# Side-chain swaps in a minibinder against TonB

The target was the energy transducer TonB from Bacteroidales.

Target sequence: MQQYLLTSSGRIIITMILALLATGAQAQFRRVITYQTVVGGNRIVDKEAFTFDSVDEEPHFPGGDGAMMKFINRERRYPAEAFDAGVQGRVLCSFIVNSDGSISNAEVLRGVEDSLNREALRIIGRMPRWVAGKIGESKVPVYCILAIPFRL

Starting minibinder: SVEATKEKMDSLNEEELKKYGEEQAKKSDLYYTEAKENDEKISDELKKALEDVYMAADEAYFADPKDQKKALEKQKEAILKFLEARDKQ

Predicted complex (target, then binder):
């Protein structure tokens, strides 16, 4: 197992974890990231999440991708400055889908402009609980990437 | 491998390729993020290749139906160039 720990906000640390699968299983390496979160309102702790490409079942919006796009379209409020300027694009965001389906640690990985970036994070913050990702039968926290579209 | 990825993409219809391209763009961003956080040297060429993957995926998303095939071919090329640049690191 190889692990690098970095102590800064939003730092990602690659850790391989051996996971024993159920019946007939061989040990498998799974990639994780380390991220920081706040517990108890003022204490910062490091936590781990599996990368979306290393789990057996990826987390998903309840009802699937179609339901997610309907939610995004309903929630999206095109910022006036971006609308007036004719700016469109997709804001690439990352977040953690926790084992209980809650979303945390949303941030912009690749933005378009500040107003669209803020709106993308607002939309993610209003999402319902997702269906958690799984390794075997176990629900696990997963690092996810999602593009939020802004089309005029 | 780059060759295996090319064969995979060439075997997909347009709908499948669009979905595959989105997944590859996400994996490319994950790779770049992990490399930066591990203090790995990232060449300007690799940075540009990653930006090209993202821009190609964005173009394919916004393309009119008549332009979709052309946009998806550009996306395939961007993905392959990123993988080649990554393998050279």
């Amino acid at each position: 197992m190889q692990q690098y720990l970095l102590t800064s906000s939003g730092r990602i640390i690659i850790t391989m974890i051996l996971a024993l699968l159920a019946t007939g299983a061989q040990a498998q390496f799974r990639r994780v990231i380390t991220y920081q979160t706040v517990v108890g309102g003022n204490r910062i702790v490091d936590k781990e999440a599996f990368t979306f490409d290393s789990v057996d079942e990826e987390p998903h919006f309840p009802g699937g991708d179609g339901a997610m796009m309907k939610f995004i379209n309903r929630e999206r409020r095109y910022p006036a400055e971006a609308f007036d300027a004719g700016v469109q694009g997709r804001v690439l965001c990352s977040f953690i889908v926790n084992s209980d389906g809650s979303i945390s640690n949303a941030e912009v990985l690749r933005g378009v402009e500040d107003s669209l970036n803020r709106e993308a994070l607002r939309i993610i913050g209003r999402m319902p609980r997702w269906v958690a990702g799984k390794i075997g039968e176990s629900k696990v926290p997963v690092y996810c990437i999602l593009a939020i579209p802004f089309r005029l | 491998s780059v060759e295996a990825t090319k064969e995979k993409m060439d075997s997909l219809n347009e709908e499948e390729l669009k979905k595959y391209g989105e997944e590859q763009a996400k994996k490319s961003d994950l790779y770049y993020t992990e490399a930066k956080e591990n203090d790995e040297k990232i060449s300007d060429e690799l940075k540009k290749a990653l930006e090209d993957v993202y821009m190609a995926a964005d173009e394919a998303y916004f393309a009119d139906p008549k332009d979709q095939k052309k946009a998806l071919e550009k996306q395939k090329e961007a993905i392959l160039k990123f993988l080649e640049a990554r393998d050279k690191q």

All structures, and all verdicts on whether a swap strengthened, weakened or preserved binding, were computed rather than measured.

## D29P

The binder carrying D29P was predicted to fall far short of the starting design, which remained the baseline. D29, in the binder's second helix, had rested against the target's L92, but the mutant could not be placed reliably on TonB. Proline lacks the backbone NH that a helix uses for hydrogen bonding, so it probably distorted this one.

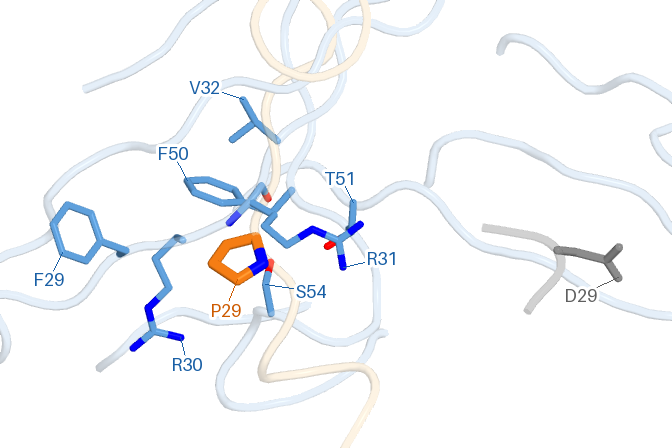
D29P laid onto the earlier pose, with the old side chain in gray, the new one in orange and target residues, including R31, V32 and T51, in blue. The close-ups each come from a single predicted structure, whose polar contacts are dashed; some don't hold up in repeat predictions, and the text doesn't count them.

## D58K

D58K was expected to lower affinity sharply. In the binder's third helix, D58 had packed against the target's R90 and formed a salt bridge with it. With lysine there, no convincing complex emerged, plausibly because two positive charges would have faced each other.

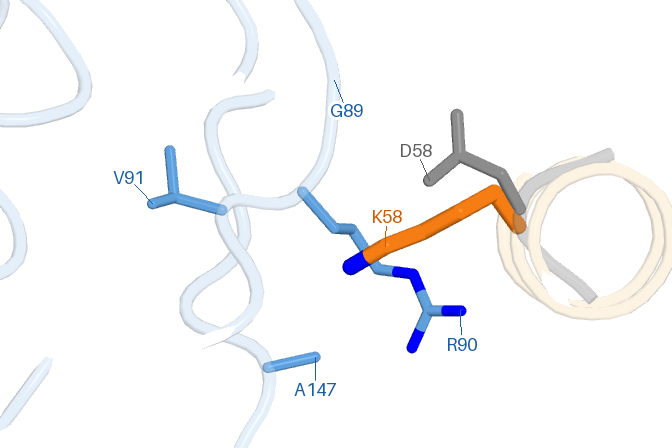
D58K laid onto the earlier pose, with target residues G89, R90, V91 and A147.

## F62K

Relative to the baseline, F62K made for a much poorer predicted binder. The binder's F62 had lain across the target's G89, R90, F150 and R151, and the mutant had no dependable docking position. A flat, neutral ring can stack against arginines, whereas lysine would likely be repelled by them.

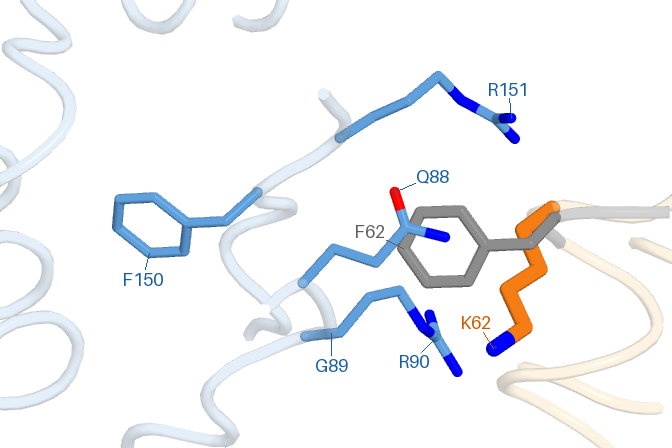
F62K laid onto the earlier pose, with target residues G89, R90, F150 and R151.

## Y61E

The Y61E mutant trailed the baseline badly in modelled binding. The binder's Y61 had leaned on the target's R90 and P149. Glutamate might seem a natural partner for arginine, but the complex became uncertain, suggesting that a negative charge could not replace the ring's broad surface.

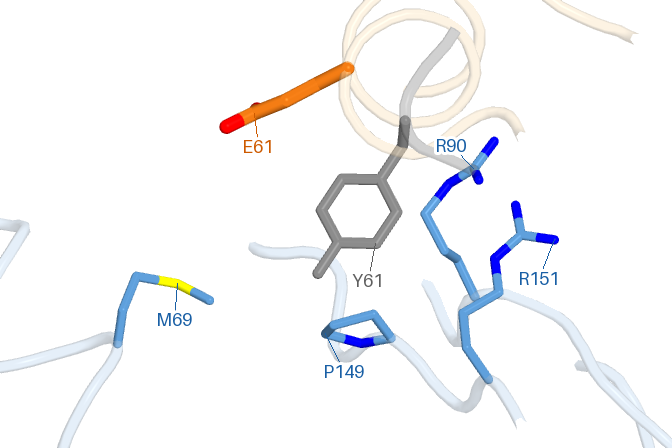
Y61E with target residues M69, R90, P149 and R151.

## Y54E

Y54E was predicted to cost a great deal of affinity. The binder's Y54 had hydrogen-bonded to the backbone of the target's R90 and lain against its R110. Glutamate gave no trustworthy arrangement, perhaps because it offered too little nonpolar surface for this spot.

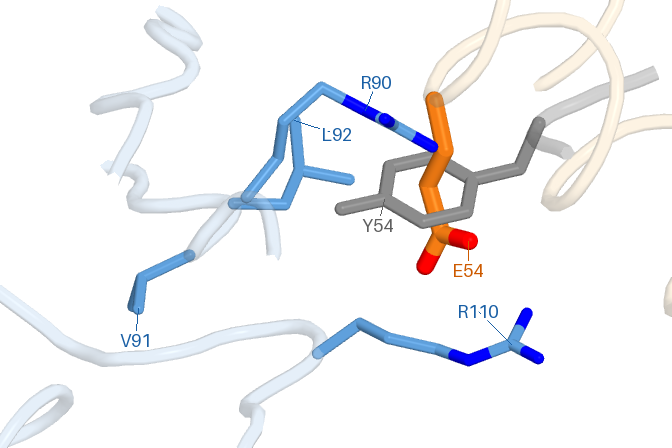
Y54E with target residues R90, V91, L92 and R110.

## M55K

Compared with the baseline, M55K gave a better predicted binder, and this mutant became the new baseline. Neither methionine nor lysine at this third-helix position touched TonB consistently, and the binder's Y54 even lost its hydrogen bond to the backbone of the target's R90. The contacts did not explain the gain.

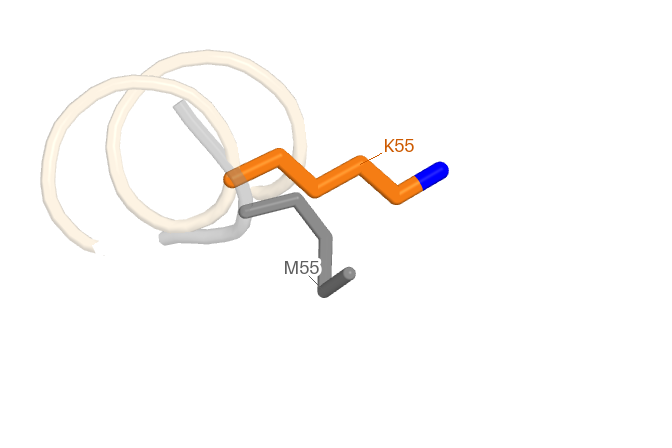
M55K, with no target residue near enough to be drawn.

## Y61D

With Y61D added, the binder was predicted to underperform the M55K baseline. Its Y61 had packed against the target's R90 and P149, and had used its own backbone to hydrogen-bond with the target's R151. Aspartate stayed against R90 and formed a salt bridge with R151, but gave up P149 and the hydrogen bond. The new charge pair apparently did not cover those losses.

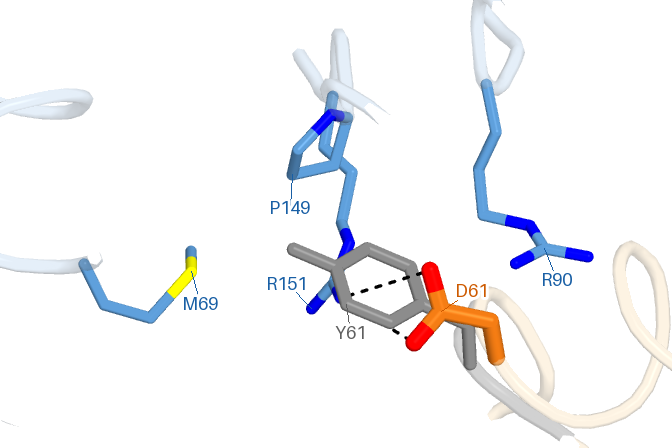
Y61D with target residues M69, R90, P149 and R151.

## L30Y

L30Y was expected to reduce affinity. On the binder's second helix, L30 had nestled among the target's R31, T51, F52 and Y143. Tyrosine reached only the target's Y143 and I145, so the larger, stiffer side chain seemingly could not settle where leucine had.

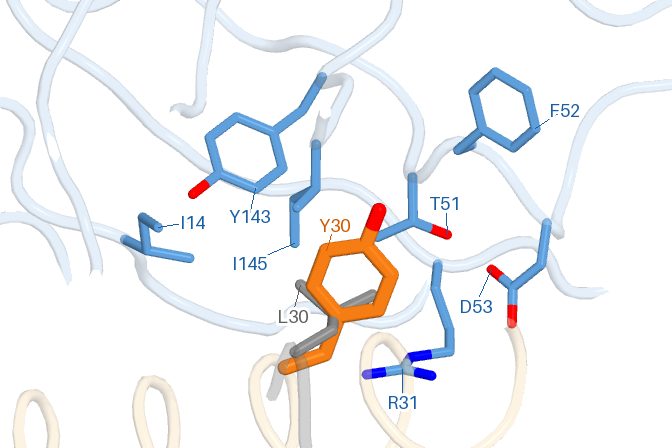
L30Y with target residues including R31, T51, F52, Y143 and I145.

## E23P

Against the baseline, E23P made the binder far weaker in the predictions. The binder's E23 had sat close to a like charge, the target's E58. Proline removed that charge, yet left no credible bound structure. As at binder position 29, damage to the second helix was the likely cause.

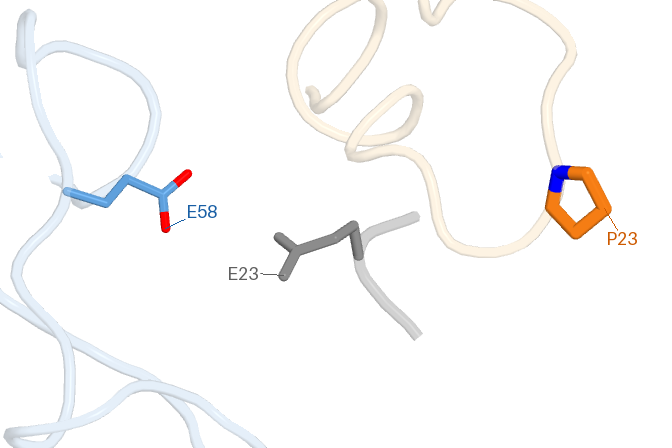
E23P laid onto the earlier pose, with target residue E58.

## E22D

The mutant bearing E22D fell behind the baseline in computed binding. The binder's E22, also in the second helix, had formed a salt bridge with the target's R90. Aspartate only grazed the target's L152, and the binder docked differently. Being one carbon shorter, it may have been unable to hold the bridge.

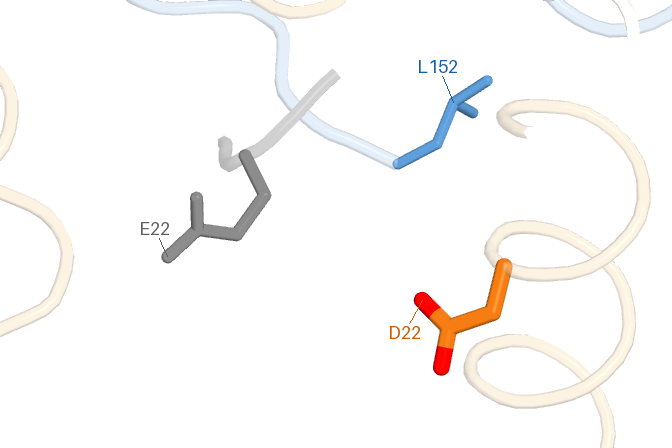
E22D with the old binder laid onto the new pose, beside target residue L152.

## D58E

D58E was predicted to cut affinity steeply. The binder's D58 had been paired with the target's R90, and although glutamate kept the charge, the mutant found no reliable placement. Together with D58K, this suggested that the site needed a side chain both acidic and short.

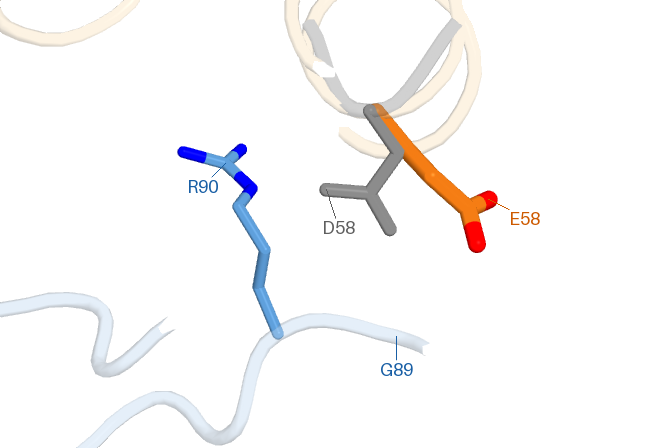
D58E laid onto the earlier pose, with target residues G89 and R90.

## E23R

Relative to the baseline, E23R produced a far better predicted binder, and it was carried forward alongside M55K. Where glutamate had faced the like charge of the target's E58, arginine formed a salt bridge with it and also lay against the target's F52. Turning repulsion into attraction probably drove the gain.

The binder shifted as well. Its D29 gained packing and a salt bridge with the target's R110, and its L30 reached the target's I33.

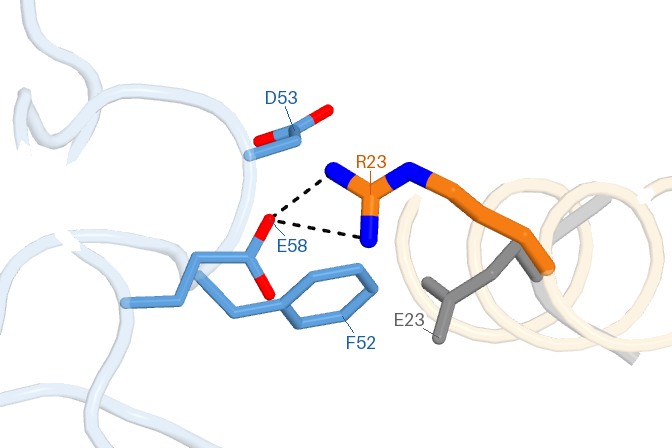
E23R with target residues F52, D53 and E58.

## K27W

Carrying K27W, the binder was predicted to perform far below the new baseline. Its K27, on the second helix, had rested on the target's F52, while tryptophan packed and hydrogen-bonded with the target's D53 instead. The binder moved, and its L30, E34 and E37 lost contacts with the target's I33, R31 and T34, respectively. Accommodating the bulky ring seemingly loosened the helix's hold farther along.

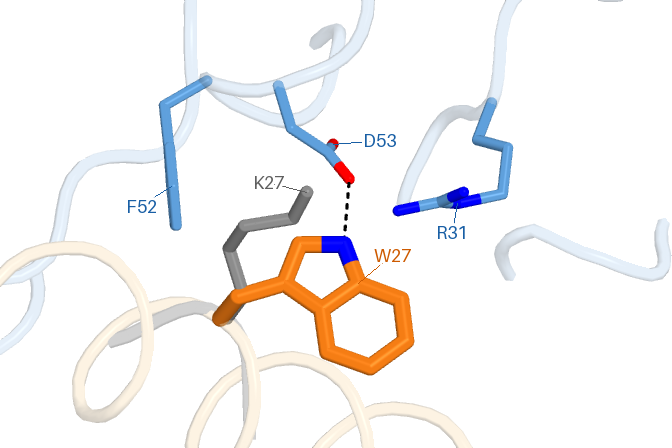
K27W with target residues R31, F52 and D53.

## K26Q

K26Q was expected to weaken affinity. Like the binder's original lysine, glutamine packed against the target's F52 and I145 and hydrogen-bonded to the I145 backbone. The losses came farther along the second helix, in the same contacts of binder residues L30, E34 and E37 that K27W had broken. The local contacts did not reveal why.

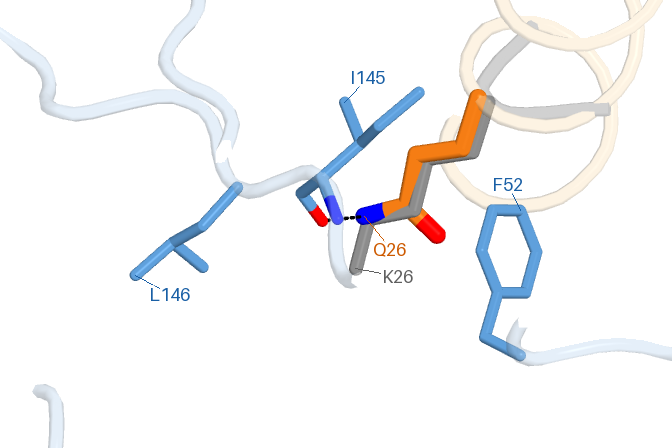
K26Q with target residues F52, I145 and L146.

## Y61H

Next to the baseline, Y61H left a much poorer binder in the predictions. Histidine still met the target's R90 and P149, but the backbone hydrogen bond to the target's R151 passed to the binder's F62. The binder's D29 also stopped packing against the target's L92 and R110, and its L30 left the target's I33. All three replacements at position 61 thus pointed to a need for tyrosine's larger ring.

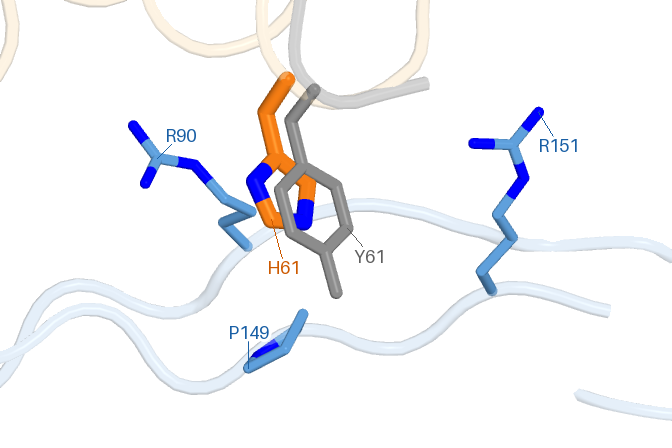
Y61H with target residues R90, P149 and R151.

## D29A

The D29A mutant was predicted to outperform the baseline, so the swap joined M55K and E23R. The binder's D29 had packed against the target's L92 and R110, with a salt bridge to the latter, whereas alanine only brushed the target's L92 and I145.

Meanwhile, the binder's D58 took up a bridge to the target's R110 and packed against its R90, although the binder's Y54 lost a hydrogen bond to the R90 backbone. That handover may have helped, as may alanine's strong preference for helices, in contrast to proline at the same position.

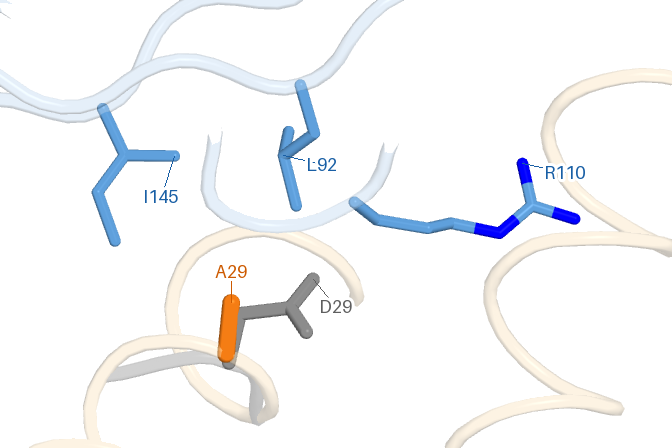
D29A with target residues L92, R110 and I145.

## Y54K

Y54K was expected to lower affinity and was not kept. Lysine touched the target's L92 and R110 as tyrosine had, but the binder's L30 lost the target's I33, and its E37 lost its hydrogen bonds to the target's T34. With both an acid and a base faring worse here, a neutral ring seemed the better fit.

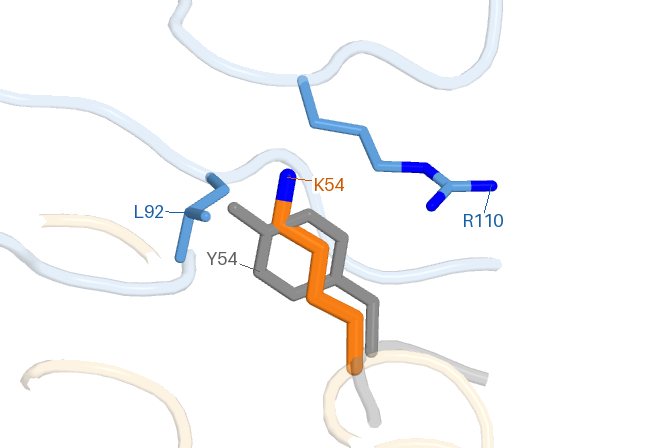
Y54K with target residues L92 and R110.

## E23R, D29A and M55K together

The best design combined E23R, D29A and M55K, and was predicted to bind far better than the starting minibinder, with a confidently modelled interface.

Final sequence: SVEATKEKMDSLNEEELKKYGERQAKKSALYYTEAKENDEKISDELKKALEDVYKAADEAYFADPKDQKKALEKQKEAILKFLEARDKQ

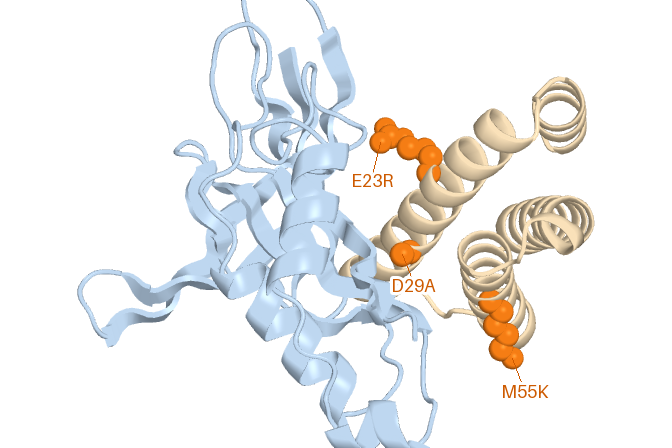
The whole final complex, with TonB in pale blue, the binder in pale orange and the side chains changed by E23R, D29A and M55K as orange spheres.

## What TonB wanted from a binder

The predictions favored an interface carried by two helices. On the binder's third helix, they preferred large aromatic rings: Y54 against the target's L92 and R110, Y61 against its R90 and P149, and F62 across its G89, R90, F150 and R151. Acids complemented this arginine-rich patch, with the binder's E22 and D58 pairing with the target's R90, and the binder's E51 and D58 with the target's R110.

On the second helix, they favored the long, basic side chains of R23, K26 and K27 around the target's F52, with R23 also answering the target's E58. Alanine suited binder position 29, and leucine suited position 30. Farther along, the binder's T33, E34 and E37 made polar contacts with the target's Y143, R31 and T34, respectively. Lysine was preferred to methionine at binder position 55, despite making no lasting contact.

The predictions argued against proline in the second helix, like charges facing each other, bulky rings at binder positions 27 and 30, and charged or smaller substitutes for the three aromatics. Even modest swaps such as E22D, K26Q and D58E lowered predicted binding, so a side chain's exact length and shape appeared to matter along with its charge.